# Mutating a nanobody against invasion protein IalB

## The starting design

The target was invasion protein IalB from Alphaproteobacteria, and the binder was a 119-residue nanobody. All structures and binding outcomes here were computed from models of the complex rather than measured.

Target sequence: MSVLKSVALSAVGAIFLASSAGADTFEKYGEVEGWKVFADNEKQSCLIEAVDAAENVVQMGLTSDKSAAYVGVFTKAKTDIKSGDKEAVVIDIDGDLYVGEATGMRGNITKGYSGGYVLSDDPKFVEDVAKKYIMTVFPEKEYAFSVNLAGTYKAIEMVKKCNAELNG

Starting nanobody: QVQLVESGGGLVQAGGSLRLSCAASGSTSNIKLMGWYRQAPGKQRELVAAINSGGSIKYADSVKGRFTISRDNAKNTVYLQMNSLKPGDTAVYYCNLIKKSGPTYLDYWGQGTQVTVSS

Backbone model:
Amino acid sequence: MSVLKSVALSAVGAIFLASSAGADTFEKYGEVEGWKVFADNEKQSCLIEAVDAAENVVQMGLTSDKSAAYVGVFTKAKTDIKSGDKEAVVIDIDGDLYVGEATGMRGNITKGYSGGYVLSDDPKFVEDVAKKYIMTVFPEKEYAFSVNLAGTYKAIEMVKKCNAELNG
Amino acid sequence: QVQLVESGGGLVQAGGSLRLSCAASGSTSNIKLMGWYRQAPGKQRELVAAINSGGSIKYADSVKGRFTISRDNAKNTVYLQMNSLKPGDTAVYYCNLIKKSGPTYLDYWGQGTQVTVSS
């Protein structure tokens, strides 16, 4: 079951996405090595987030049923991604490419962003996110950006603790 | 330059099977991802399946359990085994390849092969 951080990005539908993103109330759980850890009390799951100087956003967590990991990647740069678009979102993690769908789902991301989620139940994906150094988002596009993965291992460990506290 | 040649499309009855192949030729060093996309009339192109250089695989939810992607690295060829085909699988299927050339990623697309599933 995919992460339901809804909403489809429609043409000129930025207001709809802002409502959906703004409805989630994230509670800060902690911070480690540049990664903020949040508890999403509506979804009963925890995530990490980093925002760079260009306001690009990376989020990581587990789906609500814990069956898959996700990486959400979002940019304010002009893109050709449209609401409901099922074209690939590609990320590079130190030379290994992973692909997901630009489904228009933004979680708590507000108006002006484009992106999507890469979901995988492959343990290699989780290992790469936690232990590698550089992720490049949209590496085949002119709007590519890089993410320093330093600190994700410790942040993911904090997410695990956060998740255990939410679930009891 | 990379050329992608798809083969194996055609007409098949619902419940049947097809095997697509995509052979890459030309400047094929540093292939990082190969995969299949499809586009039905009036719809946007969508991912079907992809496999990276390390062997990690992604399937669209709509094809999991029915389709299998595989590759032959010696031949720079990717295959899509399509079982239990449904009329909703009718589309043009495109091969895609992403490679790295120096600091730059390049993507290449085949011309597509038609798959038609009759009810």
């Amino acid at each position: 079951m995919s992460v339901l951080k809804s909403v489809a990005l429609s043409a000129v539908g930025a207001i709809f996405l802002a409502s959906s993103a703004g409805a989630d109330t994230f509670e800060k759980y902690g911070e480690v090595e540049g990664w903020k850890v949040f508890a999403d009390n509506e979804k009963q799951s925890c995530l990490i987030e980093a925002v760079d100087a260009a306001e690009n956003v990376v989020q990581m967590g587990l789906t609500s049923d814990k069956s898959a990991a996700y990486v959400g990647v979002f940019t304010k740069a002009k893109t050709d991604i449209k609401s409901g678009d099922k074209e690939a979102v590609v990320i590079d993690i130190d030379g290994d490419l992973y692909v997901g769908e630009a489904t228009g789902m933004r979680g708590n991301i507000t108006k002006g962003y484009s992106g999507g989620y890469v979901l995988s139940d492959d343990p290699k994906f989780v290992e790469d996110v936690a232990k590698k150094y550089i992720m490049t988002v949209f590496p085949e596009k002119e709007y590519a950006f890089s993410v320093n993965l330093a600190g994700t291992y410790k942040a993911i460990e904090m997410v695990k603790k956060c998740n255990a506290e939410l679930n009891g | 330059q990379v050329q992608l040649v798809e083969s194996g499309g055609g007409l098949v009855q619902a419940g049947g099977s097809l095997r697509l192949s995509c052979a890459a030729s030309g400047s094929t060093s540093n292939i990082k991802l190969m995969g299949w996309y499809r586009q039905a009339p009036g719809k946007q192109r969508e991912l079907v399946a992809a496999i990276n250089s390390g062997g990690s695989i992604k399937y669209a939810d709509s094809v999991k359990g029915r389709f299998t992607i595989s590759r032959d690295n010696a031949k720079n060829t990717v295959y899509l085994q399509m079982n239990s085909l449904k009329p909703g699988d009718t589309a043009v299927y495109y091969c895609n390849l992403i490679k790295k050339s120096g600091p730059t990623y390049l993507d290449y697309w085949g011309q597509g092969t038609q798959v038609t599933v009759s009810s």

Residues are numbered sequentially along each chain, without an antibody numbering scheme.

The nanobody lay across a surface made largely of strands. Its Lys32 and Leu33 in CDR1 rested on target Leu97. In CDR2, Asn52 hydrogen-bonded to the backbone of that leucine, Ser56 bonded to target Asp122, and Lys58 touched target Val99. From CDR3, Ile98 met target Val90, Leu97 and Glu140, with Tyr105 alongside. Framework residues Tyr37, Gln44, Glu46 and Leu47 reached target Ala88, Asp85, Lys86 and Val99, respectively. This was the first working design, meaning the best so far, on which each new design was built and against which it was judged.

## Y105M

The first design carried Y105M, which greatly diminished predicted binding. The CDR3 tyrosine had hydrogen-bonded to target Asp92 and lain against Leu97, Pro139 and Glu140. Methionine offers neither a flat ring nor a hydroxyl, which may explain why no reliable pose emerged. Tyr105 stayed.

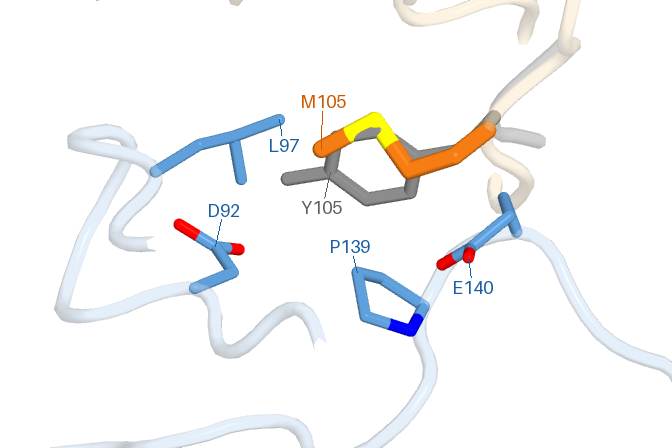
Y105M laid onto the earlier pose, with the old side chain gray, the new one orange, and target Asp92, Leu97, Pro139 and Glu140 blue. In every panel, a dashed line is a polar contact in that particular model; the discussion ignores those that don't recur across predictions.

## S56L

With S56L, predicted affinity rose. The CDR2 serine's hydrogen bond to target Asp122 gave way to leucine packing against Tyr98 and Asp122, and binder Leu33 gained contact with target Val99. Covering the aromatic surface was apparently worth more than an exposed hydrogen bond, for which water competes. Leu56 joined the working design.

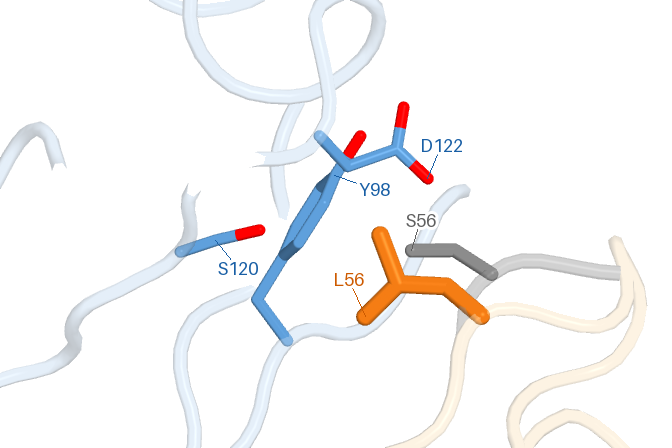
S56L beside target Tyr98, Ser120 and Asp122.

## N52L

Carrying N52L, the binder was severely impaired in modelled binding. Leucine is close to asparagine in size but cannot reproduce its hydrogen bond from CDR2 to the backbone of target Leu97. That loss plausibly left the complex without a dependable pose, and Asn52 was retained.

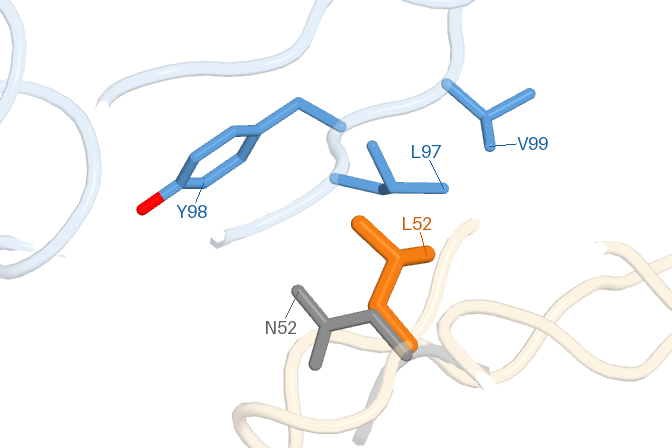
N52L placed on the earlier pose near target Leu97, Tyr98 and Val99.

## K32R

Introducing K32R impaired predicted binding. Arginine preserved the CDR1 lysine's contact with target Leu97 and added a hydrogen bond to the Gly95 backbone, while binder Arg45 gained a salt bridge to target Glu87. These apparently favorable contacts did not explain the decline. Lys32 remained.

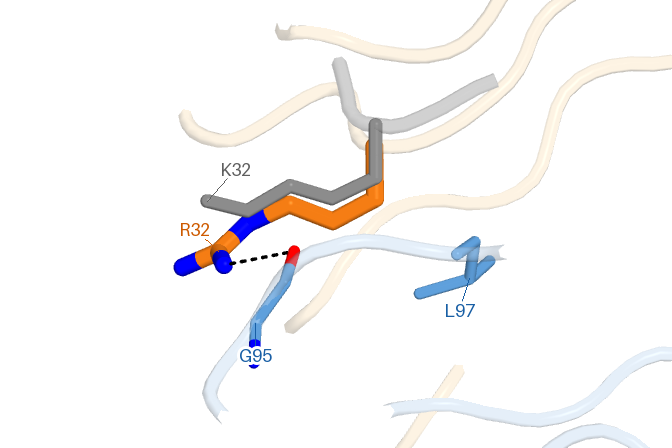
K32R with target Gly95 and Leu97.

## Y105S

The computed effect of Y105S was a large reduction in binding, with no convincing pose. Serine has a hydroxyl but is probably too short to reach target Asp92 or fill the space beside Leu97 and Pro139. Together with the methionine result, this suggested that the site suited a ring with a polar tip, so Tyr105 was kept.

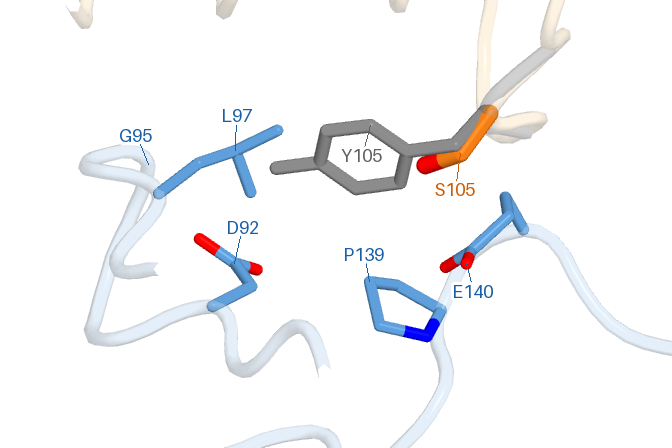
Y105S overlaid on the earlier pose among target Asp92, Gly95, Leu97, Pro139 and Glu140.

## L33F

Next came L33F, and predicted binding was sharply diminished. The CDR1 leucine had touched target Val99, whereas the phenylalanine design found no trustworthy placement. Both side chains are hydrophobic, so the larger, rigid ring may simply have fitted poorly. Leu33 stayed.

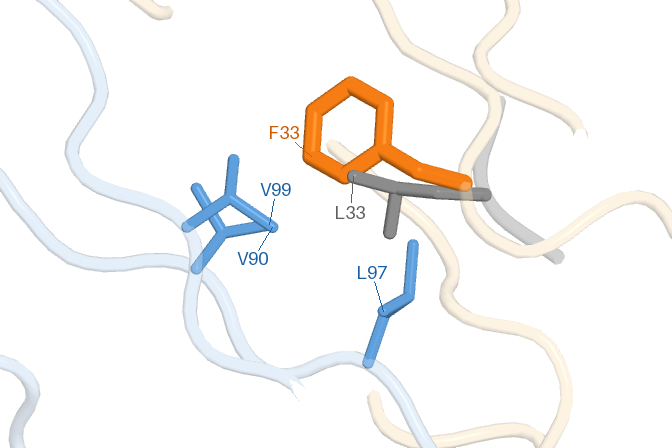
L33F set onto the earlier pose by target Val90, Leu97 and Val99.

## N52R

With N52R, predicted affinity stayed about where it was. The pose changed, however: instead of bonding to the backbone of target Leu97, the new arginine touched Asp24 and Thr25 and bonded to the Phe26 backbone. A similar outcome in another pose was no evidence that arginine suited the original site. The working design kept Asn52.

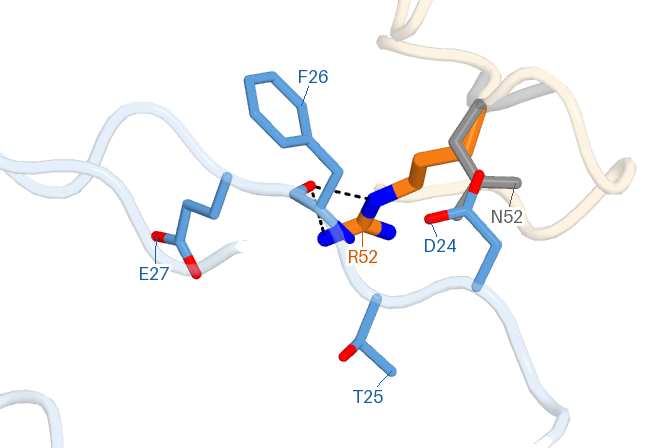
N52R with the old binder laid onto the new pose, near target Asp24, Thr25, Phe26 and Glu27.

## D107T

Carrying D107T, the binder fared far worse in predicted binding and had no reliable pose. The CDR3 aspartate had lain against target Glu140, so removing its negative charge might have seemed helpful. That contact did not account for the result, although a branched threonine could have altered the loop's shape. Asp107 was retained.

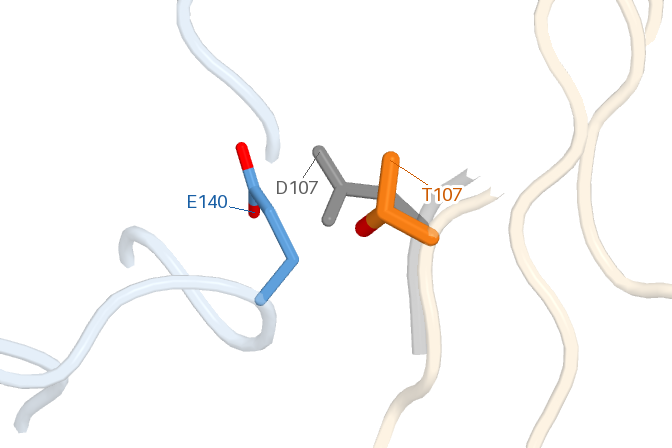
D107T beside target Glu140.

## K58E

The K58E mutation weakened modelled binding. Lysine at this CDR2 position had only grazed target Val99; glutamate made firmer contact, but binder Leu33 lost its hold on the same valine. That loss, or added negative charge near an acid-rich surface, may have been responsible. Lys58 remained.

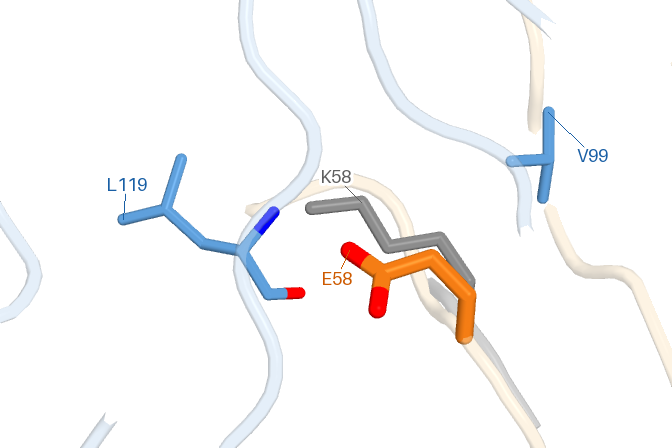
K58E near target Val99 and Leu119.

## G54Y

The predicted effect of G54Y was a large improvement. The CDR2 glycine had made no lasting contact, whereas tyrosine lay against target Asp96, Tyr98, Asp122 and Lys124 and hydrogen-bonded to Tyr98 and Asp122. Binder Glu46 also picked up target Lys86, and binder Ala50 picked up Val99. The ring seemed to fill unused space while its hydroxyl suited the polar surroundings. Tyr54 entered the working design.

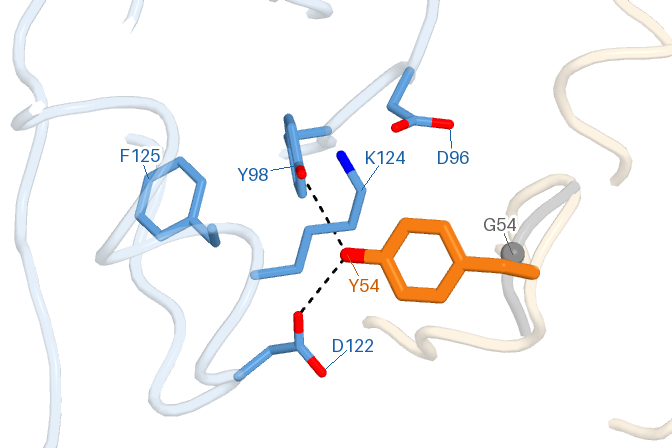
G54Y among target Asp96, Tyr98, Asp122, Lys124 and Phe125.

## N52D

This design tested N52D, which greatly diminished computed binding and left no credible pose. Aspartate has nearly the shape of asparagine, but its charged side chain cannot donate a hydrogen bond. Like the leucine result, this suggested that the original pose needed a compact donor facing the backbone of target Leu97. Asn52 stayed.

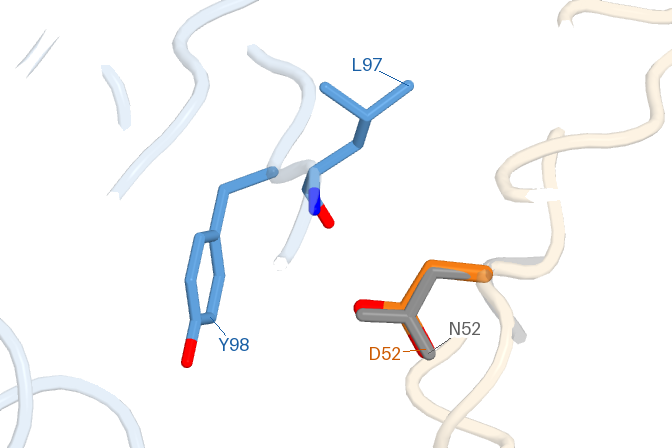
N52D next to target Leu97 and Tyr98.

## L56W

With L56W, predicted affinity was essentially unchanged. Tryptophan kept leucine's contacts with target Tyr98 and Asp122, reached Val99 and hydrogen-bonded to Ser120. Elsewhere, binder Leu33, Leu47 and Ile98 gained contacts, while Gln44, Ala50 and Tyr54 lost some. The gains and losses may have cancelled, and Leu56 was kept.

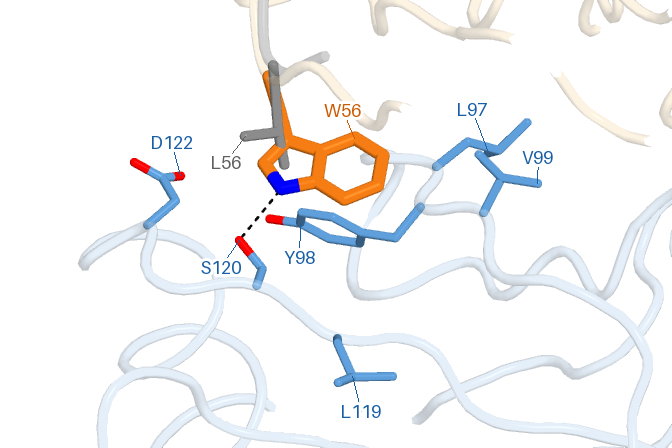
L56W against target Leu97, Tyr98, Val99, Leu119, Ser120 and Asp122.

## K32R with Tyr54 present

Carrying K32R, now alongside Tyr54, the binder was heavily impaired in predicted binding. Lysine had rested on target Leu97, but the arginine design gave no dependable pose from which to read a cause. Lys32 again remained.

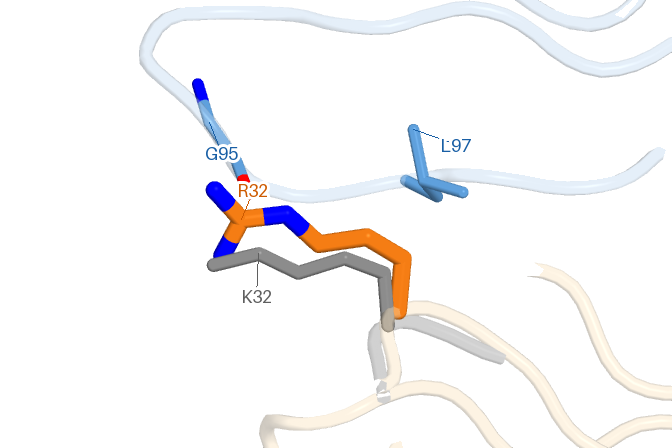
K32R superimposed on the earlier pose by target Gly95 and Leu97.

## Y54S

Introducing Y54S strongly impaired modelled binding. Serine hydrogen-bonded to target Asp96 but gave up tyrosine's contacts with Tyr98, Asp122 and Lys124, and binder Ala50 lost target Val99. A hydroxyl alone was apparently no substitute for the ring's reach and surface, so Tyr54 stayed.

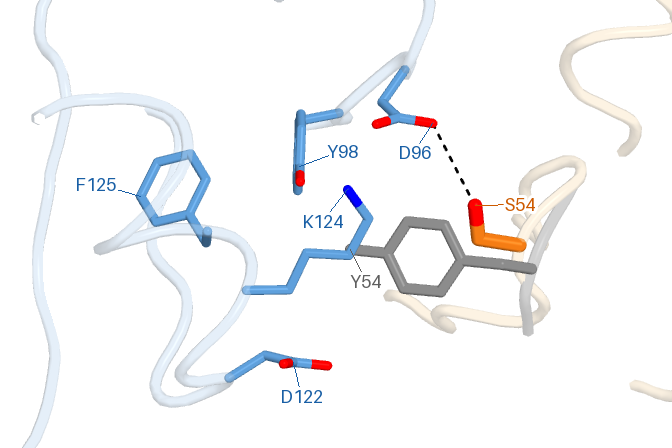
Y54S with target Asp96, Tyr98, Asp122, Lys124 and Phe125.

## K32R, L56W, K58Y and D107E

The combined effect of K32R, L56W, K58Y and D107E on predicted binding was an improvement. Binder Arg32 added its bond to the target Gly95 backbone, Trp56 extended to Val99 and Ser120, and Tyr58 touched Val99 as lysine had. Glu107, longer than aspartate, formed a salt bridge with target Lys141, although it sat close to the like-charged Glu140.

Nearby, binder Leu33 shifted from target Val99 to Val90 and Leu97, Leu47 replaced Ala50 against Val99, and Tyr54 lost its bond to target Asp122. No single mutation could be credited, and all four passed into the working design.

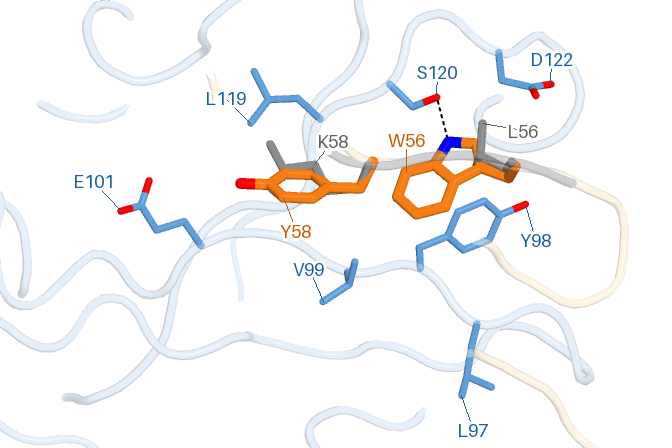
L56W and K58Y over target Leu97, Tyr98, Val99, Glu101, Leu119, Ser120 and Asp122.

## R32K

The reversal R32K left predicted binding largely unaffected. Lysine lost the bond to the target Gly95 backbone but still touched Leu97. Arginine was therefore unlikely to have driven the preceding gain, and its earlier penalties appeared to depend on the surrounding sequence. With no clear reason for change, Arg32 stayed.

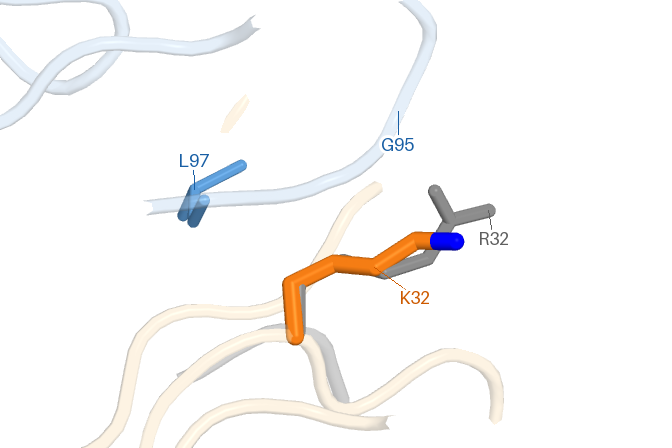
R32K beside target Gly95 and Leu97.

## A50L, Y54M, Y105S and E107F

With A50L, Y54M, Y105S and E107F together, predicted affinity fell steeply and no reliable pose remained. The design enlarged a CDR2 alanine that had just brushed target Val99, replaced both hydrogen-bonding tyrosines, and removed the salt bridge to target Lys141. Y105S had been damaging alone and might have sufficed, but the contributions could not be separated. None was kept.

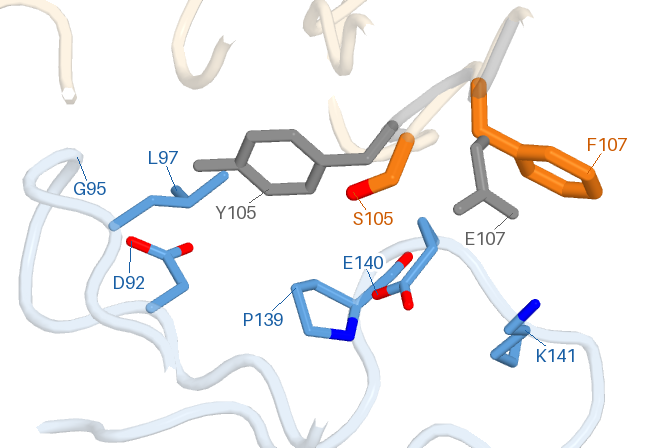
Y105S and E107F laid onto the earlier pose near target Asp92, Gly95, Leu97, Pro139, Glu140 and Lys141.

## The final design

The best design overall carried K32R, G54Y, S56W, K58Y and D107E relative to the start. It was predicted to bind far better, with a confidently modelled interface.

Final nanobody: QVQLVESGGGLVQAGGSLRLSCAASGSTSNIRLMGWYRQAPGKQRELVAAINSYGWIYYADSVKGRFTISRDNAKNTVYLQMNSLKPGDTAVYYCNLIKKSGPTYLEYWGQGTQVTVSS

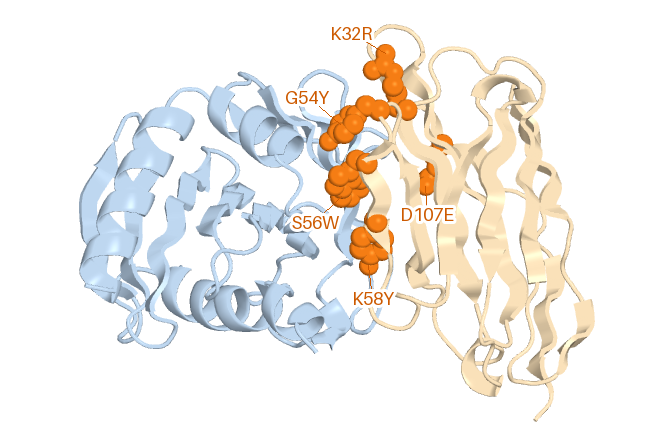
The final complex, with the target pale blue, the binder pale orange and side chains differing from the start as orange spheres.

## What this target wants from a binder

The predictions favor covering the target strand from Asp96 to Val99 while supplying well-placed hydrogen bonds. On the binder, that means asparagine at 52 for the target Leu97 backbone, tyrosine at 54 beside target Tyr98, and tyrosine at 105 reaching target Asp92. They also favor leucine at 33 and a sizable hydrophobic side chain, leucine or tryptophan, at 56. Tyr58 and Glu107 have support only as part of a combination, while Ile98 and the framework contacts were never mutated.

The models argue against small residues at binder position 54, methionine or serine at 105, leucine or aspartate at 52, phenylalanine at 33, glutamate at 58 and threonine at 107. Arginine calls for caution at 52, where it changed the pose, and at 32, where its extra hydrogen bond brought no predicted advantage over lysine.